# A nanobody against the lysine-flanked strand of a DUF2750 protein

A lysine sits beside a short, hydrophobic strand of this DUF2750 domain-containing protein from Pseudomonadota, offering a nanobody both a charged tip and a greasy stem. The structures and binding outcomes described here all came from computation, and none was measured.

Target sequence: MSNSGKQAHDFYADVISHNKVWTIKGKNGDIIFVSSIGTKIQPFWSKLTRVQKIIKSTPEYSNFEPVEVPWNEFEYELAPKLKEKNIYVGVNWSGKNLTGFDMPAFQLIEIVKSNKEAALTHHSSGTPNGAP

Starting nanobody: QVQLVESGGGLVRPGGSLRLSCAASGSIFRIYEMGWYRQAPGKQRELVARIEDDGSTDYADSVKGRFTISRDNAKNAVYLQMNSLKPEDTAVYYCNALIGEGYYEDYWGQGTQVTVSS

In silico complex, binder last:
């Protein structure tokens, strides 16, 4: 599994456990990145400590503030707005190059939902499963 | 400090026209995108039109053919020409811009009321 794949898997598990995510805010609003091909991306993390590590280790981002977002607010309020603006979600970006998966917000929601359903049915069988 | 200043809202009869203007002021490196959103009472804010710095546009289906967005990069301004106005166009209209370099911040104006009523 790639590092980005591991960080995405950890994201899904954390959201299921704690029902919240974090993003970053600048002085004036939400922080949006644009890729070399024009993709707009708002990054999200599954733990506050991940955001704090990025802010601490990246001088350009030292003035950003972590913002907690309850998962139900992400699902029902934020995701529709992100889709309307054609903004993708960055998932647990990490390292000095801030690498990670980017995907549509509703795709992330569907992945988390699917993983939550699998975890509920899995507990009764005890069968290990390494596939999504 | 960057500010978005909207103007041009008001009361108009069905079939009428209005032109909204929005200018960004302050220390501005680059405006990647500007646009107009609207919110009617009890509804979520929705896209009306947006325009990128290269001139590419996107419109809500409900306004295509009636509204035209345009942009003046020298003035850091965006305009919305609204023709053939209908009562369902009644809303607060908000200017939005992505401003920065390397990364962008999402700025919003305070809104301007457009009311289409007989």
């Amino acid at each position: 599994m790639s590092n980005s794949g591991k960080q995405a898997h950890d994201f899904y598990a954390d959201v299921i456990s704690h029902n919240k995510v974090w993003t970053i805010k600048g002085k004036n609003g939400d922080i949006i990145f644009v890729s070399s091909i024009g993709t707009k991306i708002q990054p999200f993390w599954s733990k506050l400590t991940r955001v704090q590590k990025i802010i601490k280790s990246t001088p350009e981002y030292s003035n950003f503030e972590p913002v907690e977002v309850p998962w139900n607010e992400f699902e029902y309020e934020l995701a529709p707005k992100l889709k309307e603006k054609n903004i993708y979600v960055g998932v647990n970006w990490s390292g000095k190059n801030l690498t990670g998966f980017d995907m549509p917000a509703f795709q992330l929601i569907e992945i988390v939902k699917s993983n939550k359903e699998a975890a509920l049915t899995h507990h009764s069988s005890g069968t290990p499963n390494g596939a999504p | 400090q960057v500010q978005l200043v909207e103007s041009g809202g008001g009361l108009v009869r069905p079939g009428g026209s209005l032109r909204l203007s929005c200018a960004a002021s302050g220390s501005i490196f680059r405006i990647y995108e500007m646009g107009w959103y609207r919110q009617a009472p009890g509804k979520q804010r929705e896209l009306v039109a947006r325009i990128e710095d290269d001139g590419s546009t996107d419109y809500a289906d409900s306004v295509k053919g009636r509204f035209t967005i345009s942009r003046d990069n020298a003035k850091n301004a965006v305009y919305l020409q609204m023709n053939s106005l209908k009562p369902e166009d009644t809303a607060v209209y908000y200017c939005n811009a992505l401003i920065g370099e390397g990364y962008y911040e999402d700025y919003w104006g305070q809104g301007t009321q457009v009311t289409v009523s007989s």

Residues are numbered sequentially along each chain, without an antibody numbering scheme. That lysine was the target's K40, and the strand ran from I31 to V34. The nanobody's CDR3 lay along the strand and the preceding G26–D30 loop, CDR1 reached K40, and the framework met the target's E84 and K85.

A script chose the substitutions, all in the binder. Each mutant was built from and compared with the best design so far, called the reference.

## The strand and its neighboring loop

Y32->E + E33->R + Y103->Q produced much weaker predicted binding. In the reference, Y32 lay against the target's V34 and K40, E33 formed a salt bridge with K40, and Y103 nestled among target residues I31, F33, Y61 and F64. The mutant could not be placed reliably. Removing two rings and pointing a positive charge at a lysine could each have contributed.

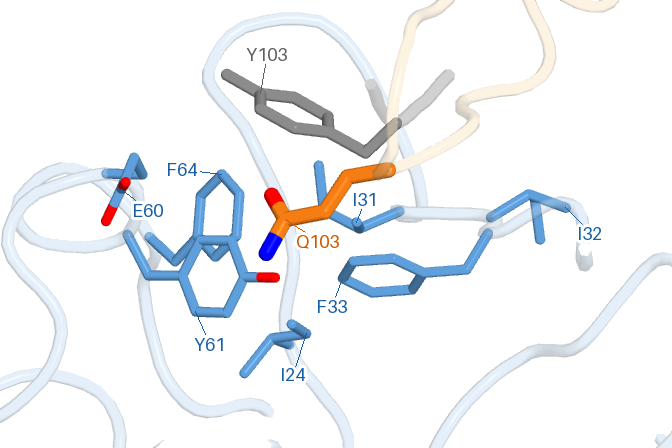
Y103->Q near the target's I31, F33, Y61 and F64, with the mutant laid onto the earlier pose, the old side chain gray, the new one orange and target residues blue. In every panel, a dashed line is a polar contact in that particular model; the discussion ignores those that don't recur across predictions.

In the Y104->L mutant, the modelled interaction was greatly weakened. Leucine kept the tyrosine's backbone hydrogen bond to the target's I32 and its contact with V34, and also leaned on I32, while the binder's L98 lost touch with that residue. These small shifts did not explain so large a drop.

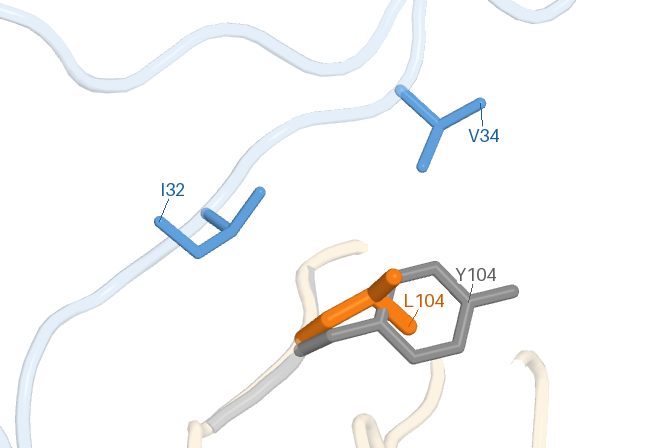
Y104->L beside the target's I32 and V34.

For the binder carrying Y32->P + E33->Q + Y107->L, predicted association was strongly disfavored. Proline left the target's V34 and K40, glutamine only grazed K40 and K85, and leucine touched the target's N28 without the tyrosine's hydrogen bond. The lost salt bridge was one of several plausible causes.

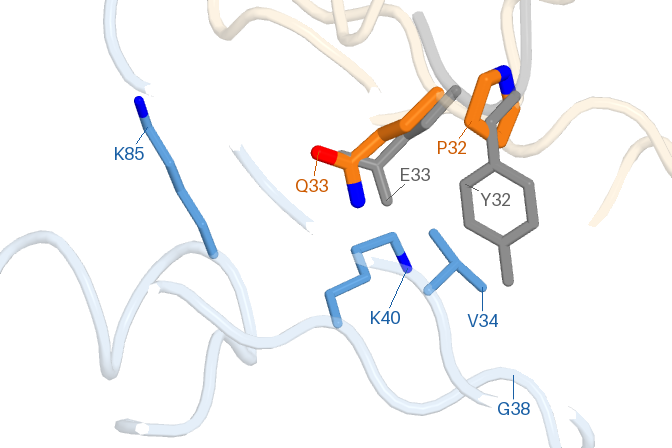
Y32->P + E33->Q near the target's V34, G38, K40 and K85.

Carrying E105->Y, the modelled complex appeared more stable, and this mutant became the reference. Glutamate had touched the target's G26 and I31 and hydrogen bonded to N28 and G29. Tyrosine spread across all of these and bonded to the backbone of K27, although the binder's D106 lost its backbone bond to the target's D30. Glycines leave a loop's backbone exposed, which probably suited a flat ring.

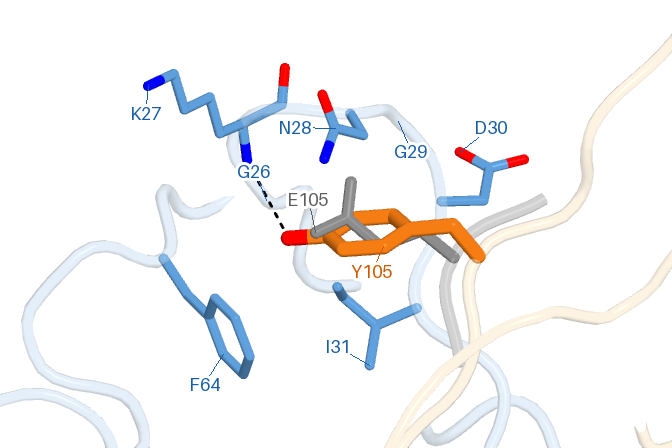
E105->Y against the target's G26–D30 loop and I31.

Y32->F + Y104->F gave tighter predicted binding, and both substitutions were carried forward. The binder's F32 traded a hydrogen bond to the backbone of the target's G38 for packing there, still touching V34 and K40. F104 kept the backbone bond to the target's I32 and now rested on both I32 and V34. Dropping the hydroxyls may have suited this greasy surface, though neither change could be credited alone.

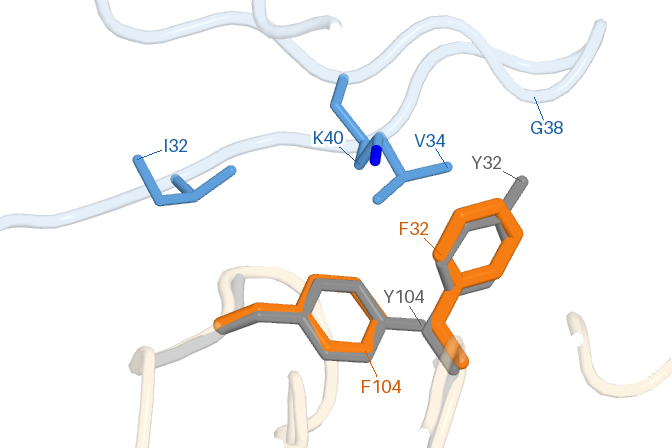
Y32->F + Y104->F around the target's I32, V34, G38 and K40.

## Around the target's I32, K40 and N28

With L98->Y, the computed interaction was sharply weakened. Leucine had bridged the target's I32 and K40, and the mutant found no dependable binding position. A tyrosine was probably too bulky for that gap.

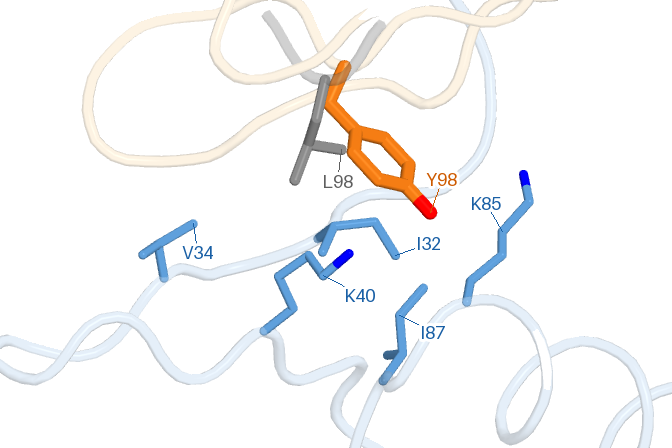
L98->Y near the target's I32, V34, K40 and K85.

For F32->Y + L98->T, association was predicted to be far less favorable. The binder's restored Y32 kept its neighbors and regained the hydrogen bond to the target's G38, but threonine held no lasting contact with I32 or K40. The binder's E33 also stopped resting against K40. A short, polar side chain at 98 may have left the gap unfilled, though it was not tested alone.

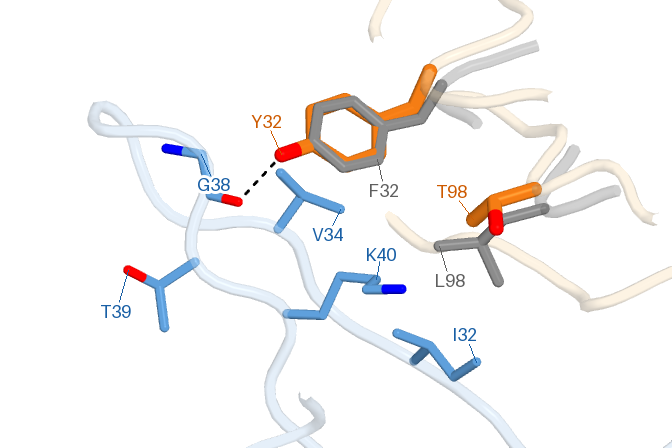
F32->Y + L98->T near the target's I32, V34, G38 and K40.

The complex carrying F32->Y + Y103->P + Y105->R appeared much less stable in the prediction. No trustworthy arrangement emerged. The rings that had covered the target's F33 pocket and glycine loop were both gone, and proline may also have distorted CDR3.

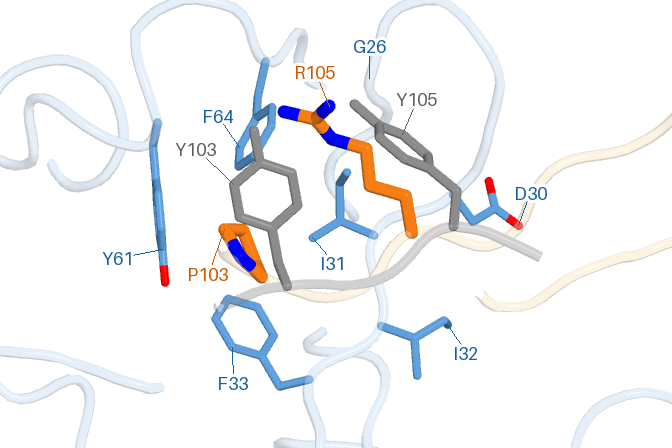
Y103->P + Y105->R near the target's G26, I31, F33, Y61 and F64.

Y107->R led to far weaker predicted binding. Tyrosine had hydrogen bonded to the target's N28, which arginine merely brushed, and the binder's Y105 lost its bond to the backbone of the target's K27. A flexible, charged chain seemed a poorer support for this loop than a ring.

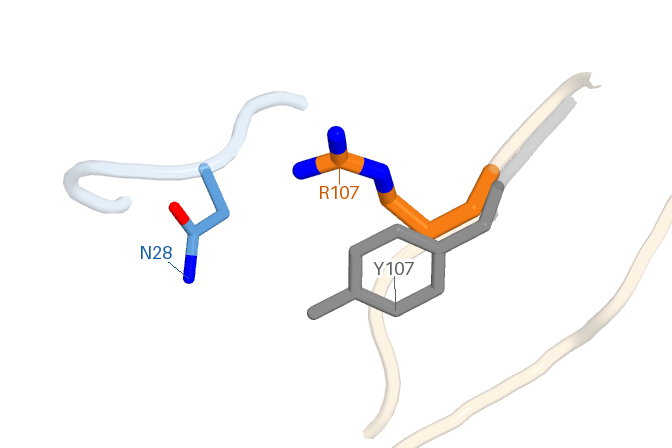
Y107->R beside the target's N28.

In the L98->G mutant, the modelled interaction was severely weakened. Glycine reached neither I32 nor K40 on the target, the binder's F32 slipped off G38 and K40, and Y105 lost its bond to K27. A new salt bridge from the binder's E52 to K40 did not compensate. Since larger and smaller replacements both fared badly, leucine probably supplied a close fit that also steadied its neighbors.

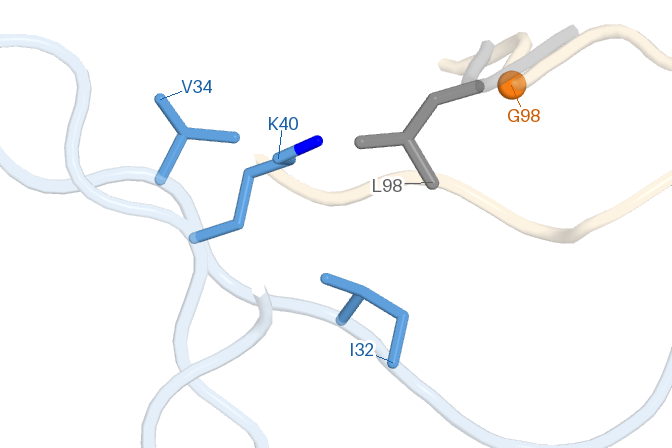
L98->G near the target's I32, V34 and K40.

## The lysines and the aromatic pocket

With Y105->I + D106->E + Y107->M, predicted association was less favorable than for the reference. Isoleucine kept contact with the target's N28 and G29 but lost G26, I31 and the K27 bond. Methionine touched N28 without hydrogen bonding. Glutamate retained the salt bridge to the target's K85, lay along that lysine and bonded to the backbone of D30, whose negative charge was also close. Thinner coverage of the loop may have outweighed those additions.

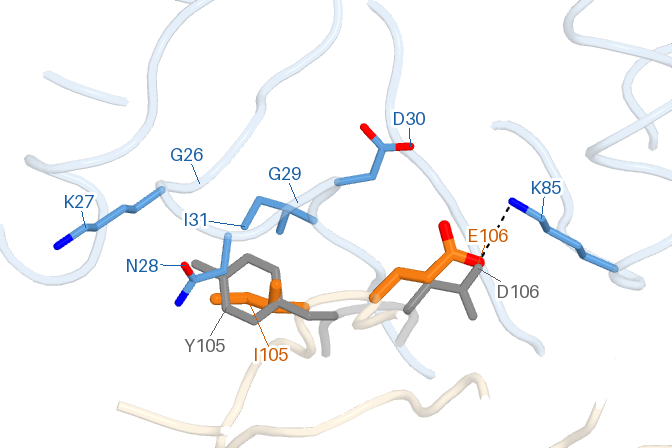
Y105->I + D106->E by the target's G26–D30 loop, I31 and K85.

Carrying R50->W + Y103->W, the computed complex looked far less stable. W50 left the target, giving up arginine's hydrogen bond to the backbone of E84 while relieving its like-charge approach to K40. W103 reached beyond the tyrosine's contacts to target residues including I24 and P43, but the binder's F104 came off I32. Either substitution could have been responsible.

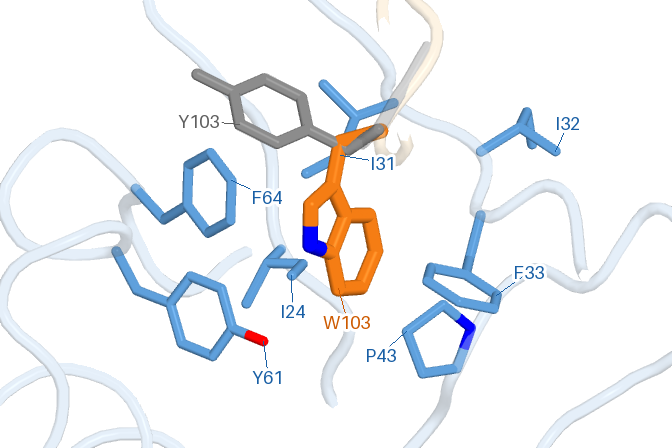
Y103->W among the target's I24, I31, F33, P43, Y61 and F64.

F32->Y + Y103->F resulted in weaker predicted binding. F103 met the same target residues as the tyrosine had: I31, F33 and F64. The binder's Y32 bonded to G38 but left K40, and F104 again lost the target's I32. The contacts did not reveal which hydroxyl change mattered.

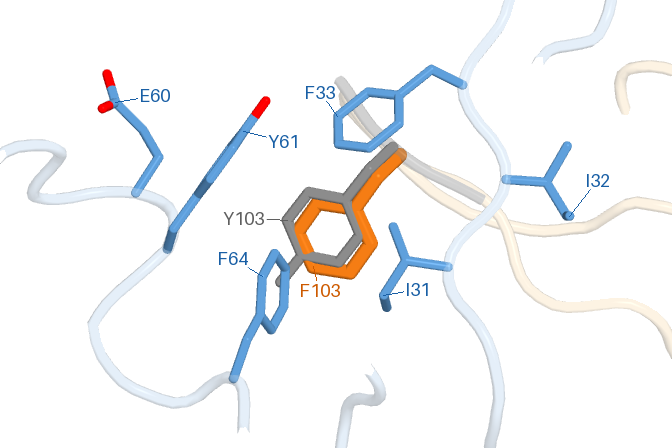
Y103->F among the target's I31, F33, Y61 and F64.

In the I28->V + E52->Y + D106->F mutant, the modelled interaction was much weakened, and the nanobody docked differently. F106 abandoned the salt bridge to the target's K85, instead bonding to the backbone of I32 and V34 and settling against F33, E60 and F64. Y52 made a new hydrogen bond to the target's N63, while binder position 28 stayed clear. The new ring may have competed for the pocket that Y103 had occupied.

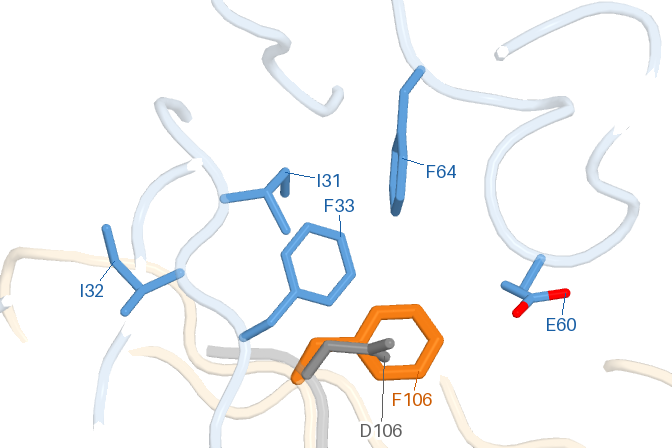
D106->F near the target's I32, F33, E60 and F64, with the old binder laid onto the new pose.

For F32->V, predicted association was on par with the reference, which stayed in place. Valine kept the contact with the target's V34 but lost G38 and K40. A full ring was apparently unnecessary here.

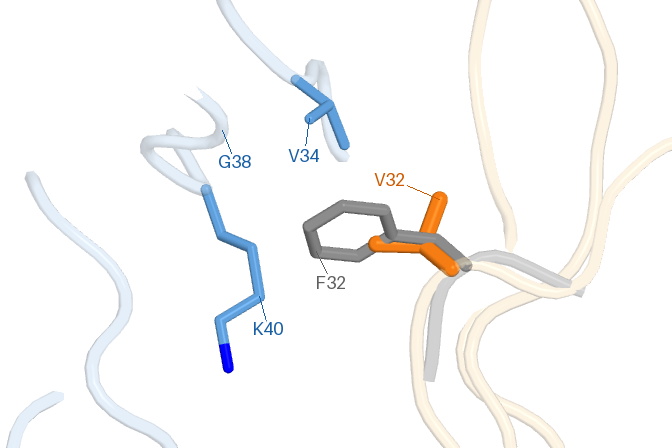
F32->V near the target's V34, G38 and K40.

## CDR3 from K85 to the glycine loop

Carrying F29->S + D106->E + Y107->W, the modelled complex appeared more stable, and this mutant became the reference. Binder position 29 had no lasting target contact before or after. The longer E106 kept the salt bridge to the target's K85 and added packing against it, while W107 lay on N28 in place of the tyrosine's hydrogen bond. Broader contact at both spots may have helped, but no substitution was isolated.

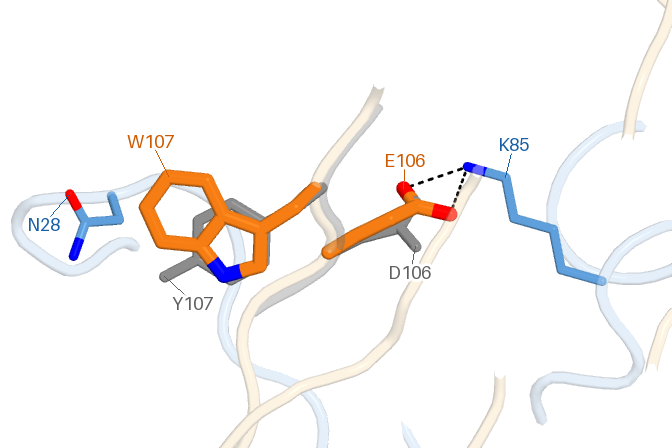
D106->E + Y107->W beside the target's K85 and N28.

Y103->W + F104->M + E106->D produced much weaker predicted binding. W103 again reached further, this time as far as the target's W93. M104 kept its backbone bond to the target's I32 but stopped packing against it, and D106 kept the salt bridge without lying along K85. As before, wider contact at 103 did not rescue the mutant.

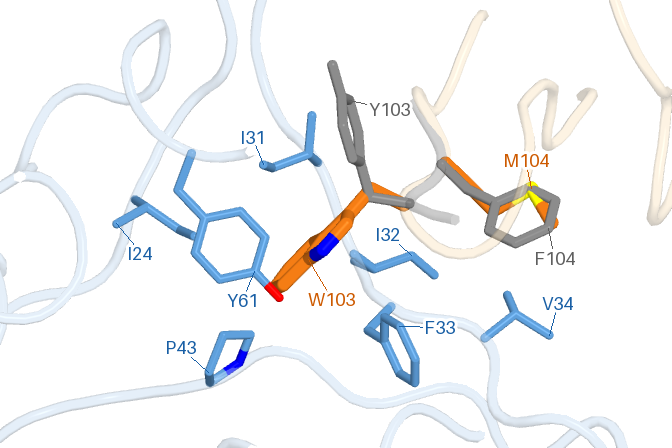
Y103->W + F104->M by the target's I24, I31, I32, F33, V34 and Y61.

With Y105->I, the computed interaction was greatly weakened. Isoleucine still touched the target's N28, G29 and I31, but lost G26 and the hydrogen bond to K27. Hydrophobicity alone seemed insufficient, and tyrosine's reach and hydroxyl probably mattered.

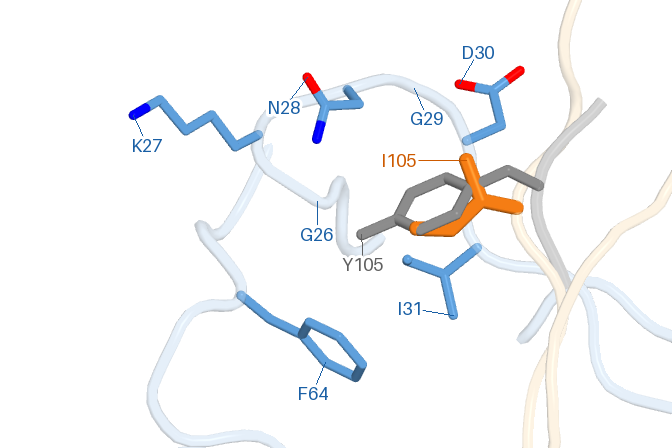
Y105->I against the target's G26–D30 loop and I31.

## What this target wants

The best design combined F29->S + Y32->F + Y104->F + E105->Y + D106->E + Y107->W. It had a confidently modelled interface and was predicted to bind far better than the starting nanobody.

Final nanobody: QVQLVESGGGLVRPGGSLRLSCAASGSISRIFEMGWYRQAPGKQRELVARIEDDGSTDYADSVKGRFTISRDNAKNAVYLQMNSLKPEDTAVYYCNALIGEGYFYEWWGQGTQVTVSS

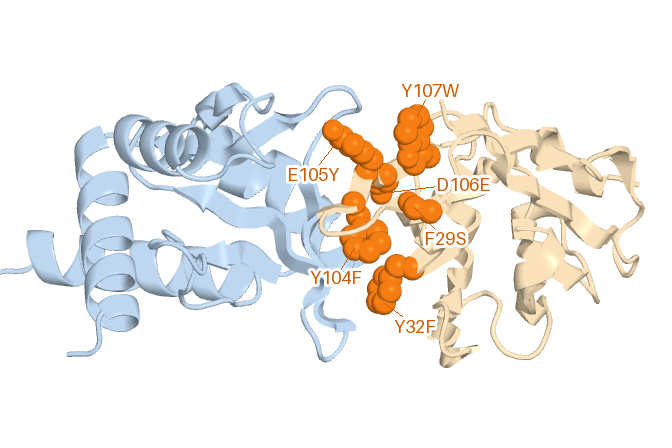
The whole final complex, with the target pale blue, the binder pale orange and the side chains that differ from the start as orange spheres.

The predictions favored a CDR3 that paired with the target's strand and covered its edges with rings. The clearest preferences were leucine at binder position 98, between the target's I32 and K40, tyrosine at 105 across the glycine loop, and an aromatic at 104 over I32 and V34. Tyrosine at 103 was never bettered in the F33 pocket, although it was never changed alone. Position 107 did best with a ring beside the target's N28, while 32 accepted either phenylalanine or valine against V34.

The favored designs also kept the binder's E33 opposite K40, an acid at 106 opposite K85, and R50 bonded to the backbone of E84, though those positions were only changed in combination. The predictions argued against resizing L98, putting leucine at 104 or isoleucine at 105, and placing arginine at 107. Extra contacts alone did not guarantee a better predicted binder.